Engineer: This site on a bacterial acyltransferase is made of loops that mix aromatic and aliphatic side chains with charged groups and exposed backbone. How does a nanobody cover the greasy parts while satisfying the polar ones?

The target is: MILSPIFIAPLGRSGNISIGKNTFINMSCRFACPNAKITIGDNVAIGPNVLFETVNHGLIHDDIKGRGTIYKPITVKDKVWIGAGAIILQDVTIGEGAVICAGAVVTKDVDAYCIYGGVPAKKIKTIERDADKKNI

The starting nanobody is: QVQLQESGGGLVQAGGSLRLSCAASGSIALINRMGWYRQAPGKEREFVAGINRFDGTSYADSVKGRFTISRDNDTVYLQMNSLKPEDTAVYYCAALVVDLSYDFALQPYWGQGTQVTVSS

Folding the sequences together gives this model.
Amino acid sequence: MILSPIFIAPLGRSGNISIGKNTFINMSCRFACPNAKITIGDNVAIGPNVLFETVNHGLIHDDIKGRGTIYKPITVKDKVWIGAGAIILQDVTIGEGAVICAGAVVTKDVDAYCIYGGVPAKKIKTIERDADKKNI
Amino acid sequence: QVQLQESGGGLVQAGGSLRLSCAASGSIALINRMGWYRQAPGKEREFVAGINRFDGTSYADSVKGRFTISRDNDTVYLQMNSLKPEDTAVYYCAALVVDLSYDFALQPYWGQGTQVTVSS
Repeated sequence: MILSPIFIAPLGRSGNISIGKNTFINMSCRFACPNAKITIGDNVAIGPNVLFETVNHGLIHDDIKGRGTIYKPITVKDKVWIGAGAIILQDVTIGEGAVICAGAVVTKDVDAYCIYGGVPAKKIKTIERDADKKNI
Repeated sequence: QVQLQESGGGLVQAGGSLRLSCAASGSIALINRMGWYRQAPGKEREFVAGINRFDGTSYADSVKGRFTISRDNDTVYLQMNSLKPEDTAVYYCAALVVDLSYDFALQPYWGQGTQVTVSS
């Protein structure tokens, strides 16, 4: 059961999350950041059910060490929009003014002022900044 | 939700200037674009000027070179110079607000309007 519009995983630490001014975060977002930071800039808008995952595990099981755990940060620059149900994986920087389509899985850095979507997320288009003559 | 409050309207002589303000409050990170529309008596509401979330601007042909739209954070301004009697109208602030739940649909929000009257 979701008890708040923002949900930090049980092993996450609130000191690992930084959120800028005027940023909007919709309900049911999850921040998994036990040992790496999630940094969210100013004027960011995040849709519902978005997951930020700073943790990964190895693909090879070692009989002594298991799969291991890898912690890497996530950075969301200013003016980014993230659609509902998107998943943002570790070691990702989402550039200023970028748009992440709903349900996308972001596995790599996202260029500024571009729209990315799909699984894995790919660039769909560059956003026109100087004129608002076309729809997003 | 987003709320819009206009100010700065009034009575001015032809050739004069006015500066309109529109303060936005609420979920302002969801605003795709803000702008001004106007409606003269007996006419349809028409676009005047717009500014997007990246400060890109657009103008109706009838106001180009005379009007300047600008933004300071959550407030949008319309500087109106060289005013003419045909600029007399109620000026409405508008915002296009994105819905991030599905497909980035845009929904319009309107202020209550402010009267601008340009006398001969």

Analyst: Every structure and outcome here comes from computation, with no affinity measured. Numbering runs sequentially along each chain, without an antibody scheme. Each variant is compared with the reference, the best design so far.

Engineer: Binder Leu30, in CDR1, rests against target Phe24. What does L30F do?

Analyst: The modelled interface deteriorates sharply, and no reliable pose emerges. Two aromatic rings can pair well, but this one may be too bulky or rigid for the space.

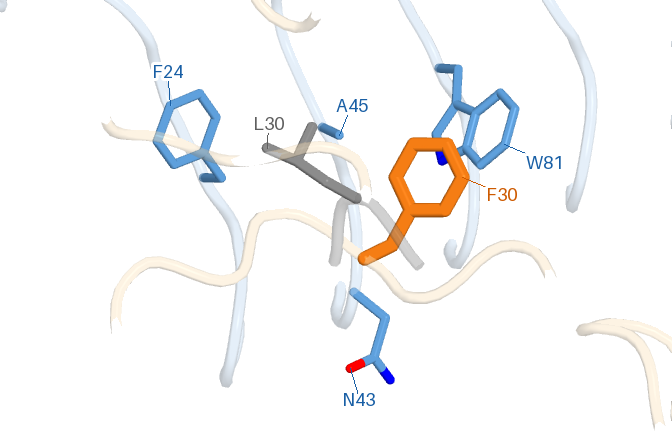
L30F is laid onto the reference pose near target Phe24 and Trp81, with the old side chain gray, the new one orange and target residues blue. Here and below, any dashes link polar atoms that lie close in one sampled model; some don't hold up in repeat predictions, and the text doesn't count them.

Engineer: Binder Asn32, in the same loop, touches target Trp81. What about N32R?

Analyst: There is a large deterioration, with the binder's placement left uncertain. Arginine can stack on tryptophan, but its length or positive charge probably suits this spot poorly.

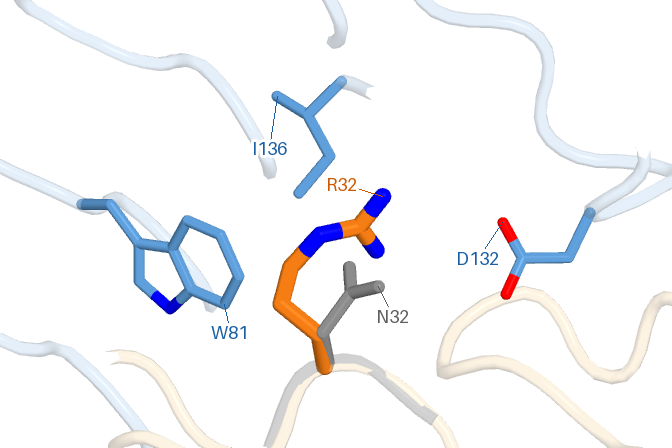
N32R is overlaid on the reference pose beside target Trp81, Asp132 and Ile136.

Engineer: In CDR2, Phe54 lies against target Gly97, Tyr113, Ile127 and Arg129. How does F54I fare?

Analyst: The modelled interface deteriorates badly, leaving no trustworthy pose. Isoleucine is still hydrophobic, so the patch may need the reach and flat face of a ring.

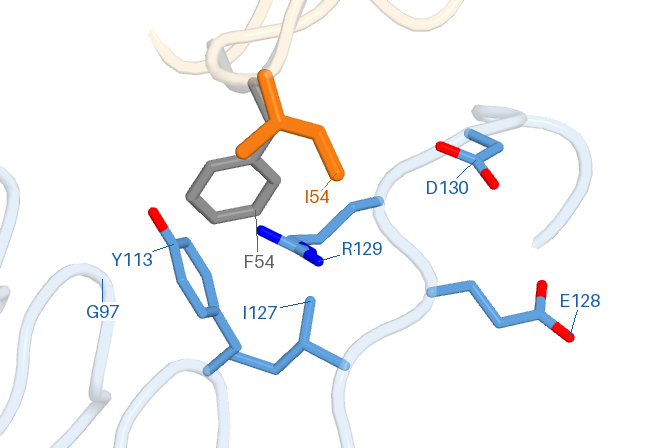
F54I is placed on the reference pose among target Gly97, Tyr113, Ile127 and Arg129.

Engineer: Ser101 in CDR3 only grazes target Pro48 and Ala84. What happens with S101G?

Analyst: The modelled interface improves, and this variant becomes the reference. Gly101 brushes target Ala84 and Ala102. Elsewhere, binder Leu30 gains contact with target Ala45, while binder Leu100 loses target Gly47. Glycine allows backbone angles that serine disfavors, which may let the loop settle better.

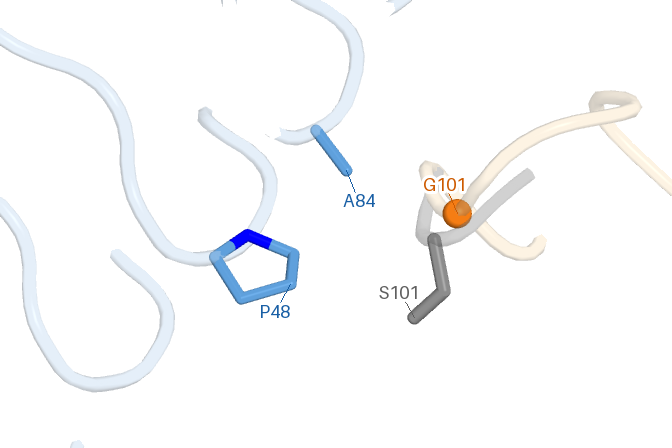
S101G is shown near target Pro48 and Ala84.

Engineer: With Gly101 carried forward, F54W enlarges the binder ring that meets target Gly97, Tyr113, Ile127 and Arg129. What follows?

Analyst: A steep deterioration of the modelled interface. Trp54 keeps the other partners but loses Gly97, and binder Asn52 loses its hydrogen bond to the backbone of target Arg129. Taken with F54I, this suggests a space fitted to a phenyl ring, where a larger one disturbs its neighbors.

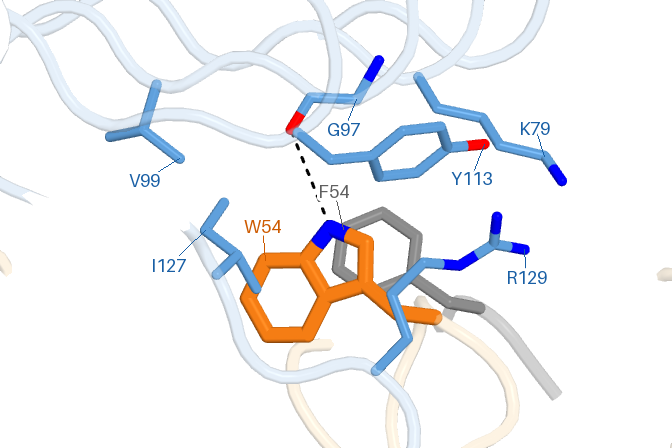
F54W appears with target Gly97, Tyr113, Ile127 and Arg129.

Engineer: Leu100 in CDR3 contacts target Ala45, Ile46 and Trp81, and shares a backbone-to-backbone hydrogen bond with target Ala84. And L100Q?

Analyst: The modelled interface deteriorates severely, and the pose is unresolved. Glutamine could make the same backbone bond, so the likely cost is putting a polar amide on a nonpolar patch.

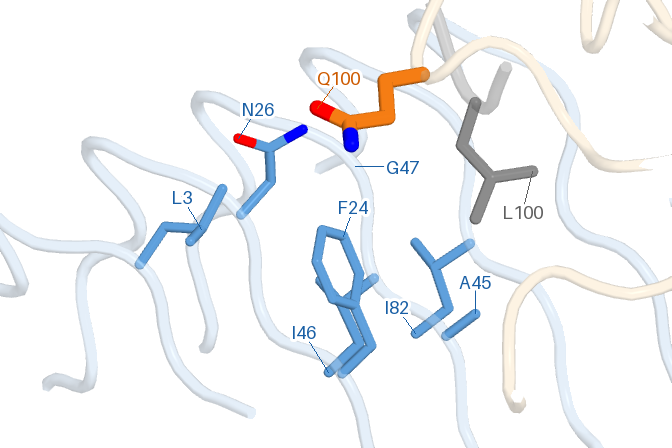
L100Q is overlaid on the reference pose near target Phe24, Ala45 and Ile46.

Engineer: Leu96, also in CDR3, leans on Ile136 at the end of the target chain. What does L96F give?

Analyst: It brings a large deterioration, with no dependable contacts to inspect. The ring may crowd the space that receives the target's tail.

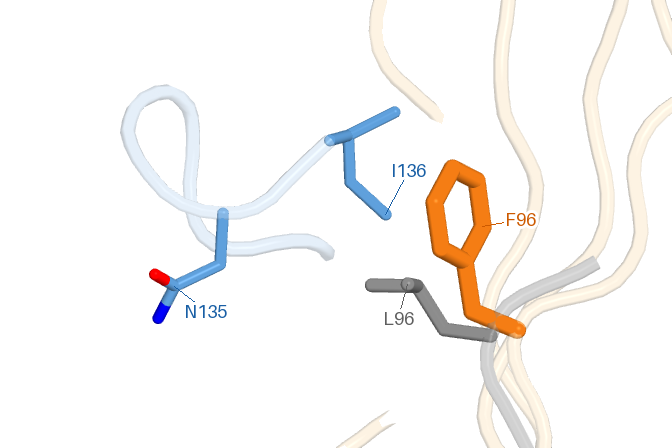
L96F is shown beside target Asn135 and Ile136.

Engineer: Ala29 in CDR1 sits against target Asn43, and its backbone hydrogen-bonds to target Trp81. How about A29V?

Analyst: The modelled interface deteriorates greatly, and the binder cannot be placed with confidence. Valine branches right beside the backbone and could push that hydrogen bond out of reach.

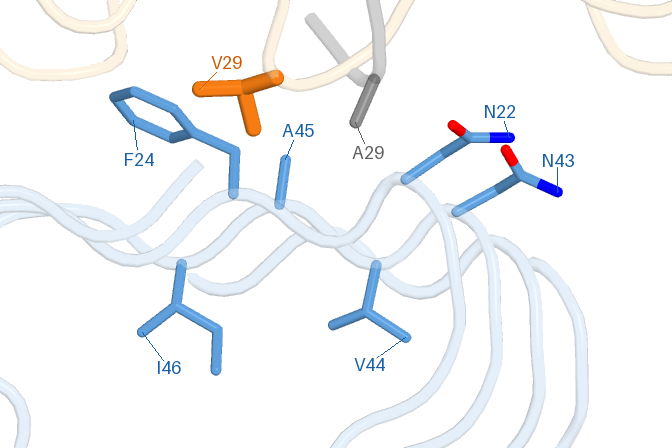
A29V is laid onto the reference pose near target Asn22, Phe24 and Asn43.

Engineer: Arg53 in CDR2 hydrogen-bonds to the backbone of target Lys79 and lies along target Trp81. What comes of R53W?

Analyst: The modelled interface deteriorates heavily, with no settled pose. Tryptophan offers a flat surface, but probably cannot put a hydrogen-bond donor where arginine's flexible chain does.

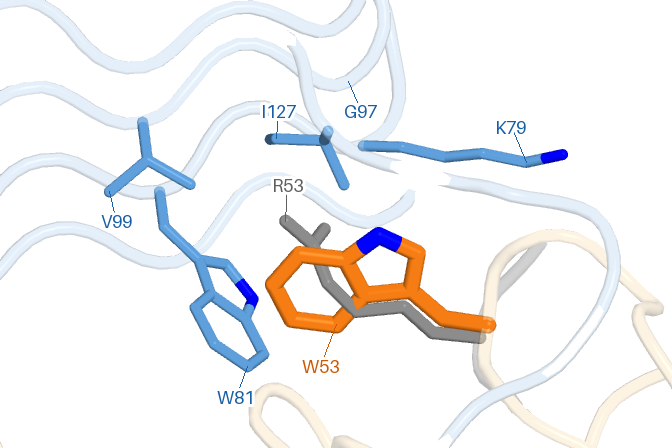
R53W is placed on the reference pose beside target Lys79 and Trp81.

Engineer: Tyr59 in CDR2 makes glancing contact with target Lys134. What does Y59E change?

Analyst: The modelled interface holds about level, so the reference stays. Glu59 finds no steady partner, despite a charge complementary to lysine. Binder Arg33 gains a hydrogen bond to the backbone of target Asp132, and binder Trp110 meets target Ile136, while binder Phe47 loses target Lys134. These shifts may offset one another.

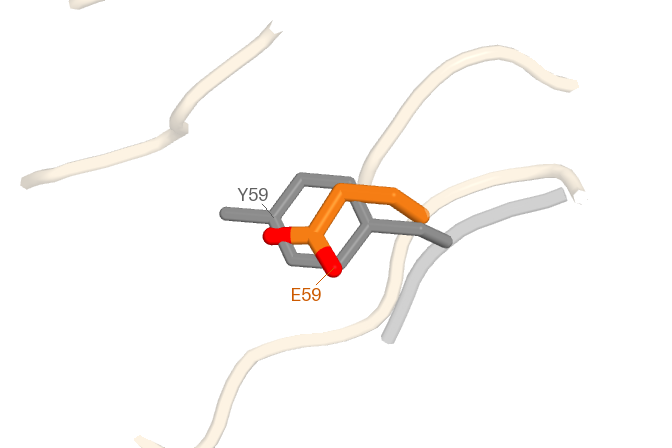
Y59E is shown with no target residue close enough to draw.

Engineer: Gly56 in CDR2 skims target Arg129, Asp130 and Ala131. What if it gains a side chain, as in G56N?

Analyst: The outcome is essentially unchanged, and the edit is not kept. Asn56 rests against Arg129 and Asp130 and hydrogen-bonds to the Arg129 backbone. Target Gly97 gains a backbone hydrogen bond from binder Arg53 but loses contact with binder Phe54. The new bonds may only repay the cost of displacing water.

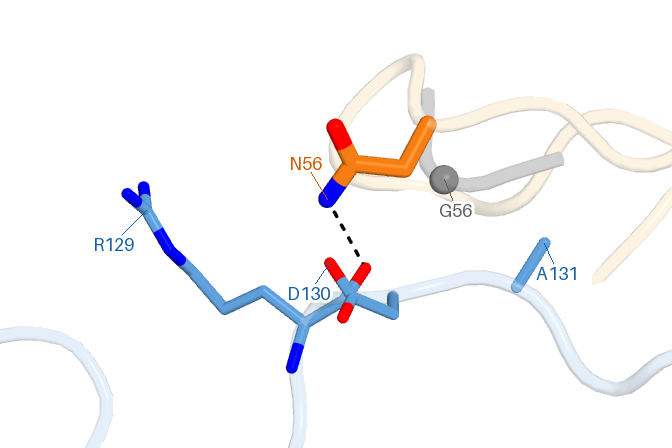
G56N appears beside target Arg129, Asp130 and Ala131.

Engineer: Asn52 in CDR2 hydrogen-bonds to the backbone of target Arg129 and touches target Asp132. How does N52D do?

Analyst: The modelled interface deteriorates drastically and yields no credible pose. Aspartate has nearly the same shape, but lacks the amide donor and brings negative charge toward Asp132. Either could be responsible.

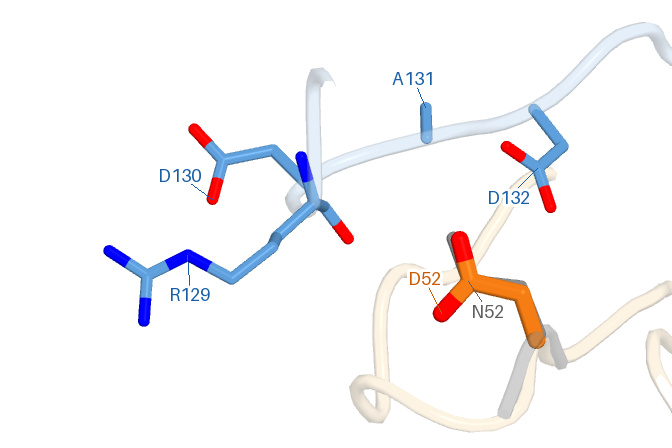
N52D is overlaid on the reference pose near target Arg129, Asp130 and Asp132.

Engineer: Phe104 in CDR3 covers target Gly83, Val99 and Cys101. What about F104L?

Analyst: The modelled interface deteriorates, though less drastically. Leu104 keeps only a light touch on Val99, suggesting that leucine is too small to span the surface under the ring.

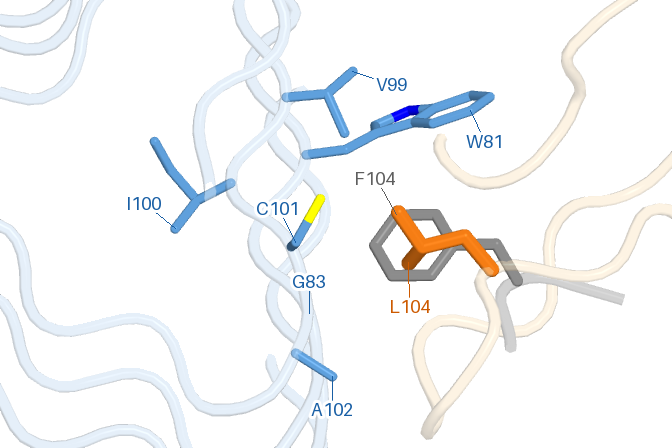
F104L is shown with target Gly83, Val99 and Cys101.

Engineer: Binder Leu30 now contacts target Phe24 and Ala45. What does L30M do?

Analyst: The modelled interface fares about the same, and leucine stays. Met30 keeps Phe24 but loses Ala45. Its flexible chain may adapt here in a way that phenylalanine cannot.

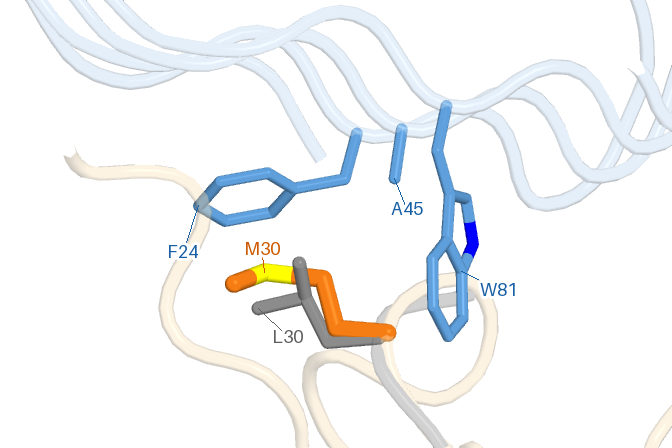
L30M appears near target Phe24, Ala45 and Trp81.

Engineer: R53K keeps the positive charge where the binder meets target Trp81 and the Lys79 backbone. What is the result?

Analyst: A large deterioration, without a reliable pose. Since tryptophan also fares badly, the position seems to need arginine's combination of reach, a flat end and hydrogen-bond donors.

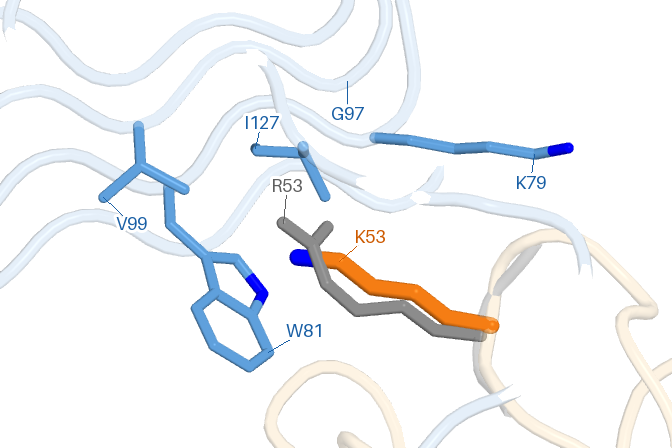
R53K is laid onto the reference pose beside target Lys79 and Trp81.

Engineer: N32D puts an acid where binder Asn32 touches target Trp81. How does that fare?

Analyst: The modelled interface improves, making S101G+N32D the reference. Asp32 still lies against Trp81, so the contacts do not explain the gain. The contrast with N32R suggests that a short, negative side chain suits the local shape or charge.

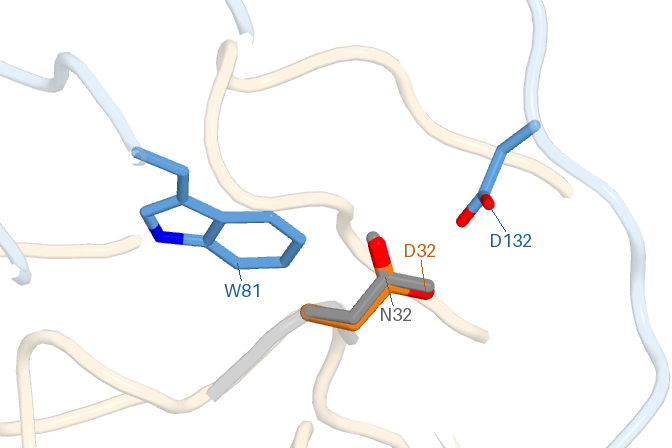
N32D is shown with target Trp81 and Asp132.

Engineer: In this reference, binder Leu30 still meets target Phe24 and Ala45. What does L30M give here?

Analyst: This time the modelled interface deteriorates sharply, and the pose is uncertain. The two methionine variants differ only at binder position 32, so these nearby CDR1 positions may be coupled, although no contacts show how. An edit tolerated in one background need not be tolerated in another.

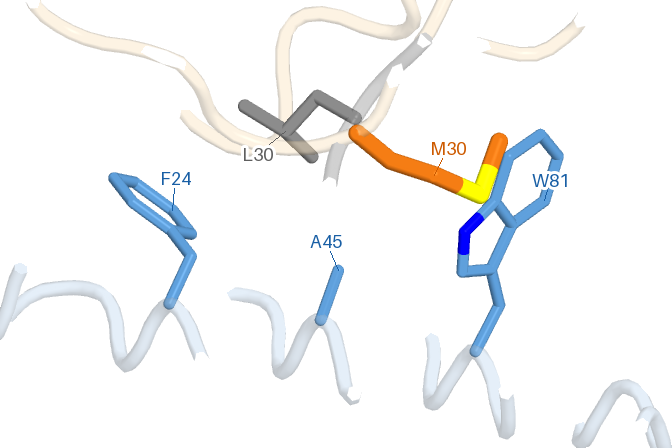
L30M is placed on the reference pose near target Phe24, Ala45 and Trp81.

Engineer: Ala94, at the base of CDR3, touches target Ile136. What happens with A94Y?

Analyst: The modelled interface deteriorates severely, with no convincing placement. As with L96F, an aromatic ring may take up room needed by the target's tail.

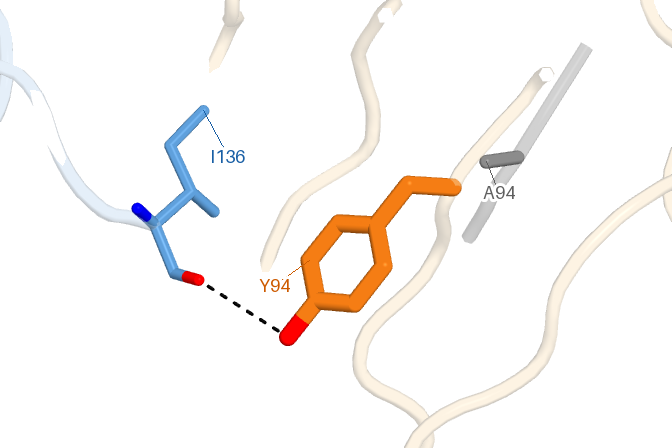
A94Y is shown beside target Ile136.

Engineer: Which design comes out best overall?

Analyst: S101G+N32D, whose predicted interface improves on the start and is moderately confident: QVQLQESGGGLVQAGGSLRLSCAASGSIALIDRMGWYRQAPGKEREFVAGINRFDGTSYADSVKGRFTISRDNDTVYLQMNSLKPEDTAVYYCAALVVDLGYDFALQPYWGQGTQVTVSS

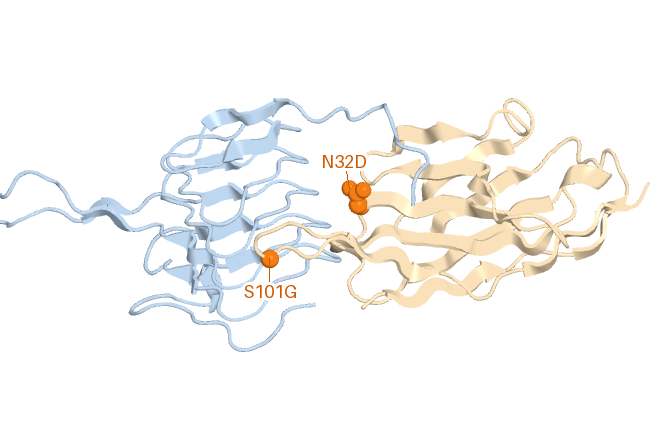
The whole complex shows the target in pale blue and the binder in pale orange, with S101G+N32D marked by orange spheres.

Engineer: So what does this target want from a binder?

Analyst: The predictions favor surrounding target Trp81 with binder Asp32, Arg53, Val98 and Leu100, plus a hydrogen bond from the backbone of a small Ala29. Arg53 and Leu100 also bond to the target's backbone. Phenyl rings suit binder position 54, near target Tyr113 and Ile127, and position 104, over target Val99 and Cys101. Binder Leu30 covers target Phe24, while binder Ala94 and Leu96 accommodate target Ile136 alongside framework Tyr37 and Trp110. On the binder, glycine is preferred to serine at 101, and asparagine to aspartate at 52.

They disfavor added bulk at binder positions 29, 94 and 96, phenylalanine or methionine at 30, arginine at 32 and glutamine at 100. At 53, 54 and 104, even substitutes that keep the charge or hydrophobic character weaken the modelled interface, so shape appears to matter as much as chemical class.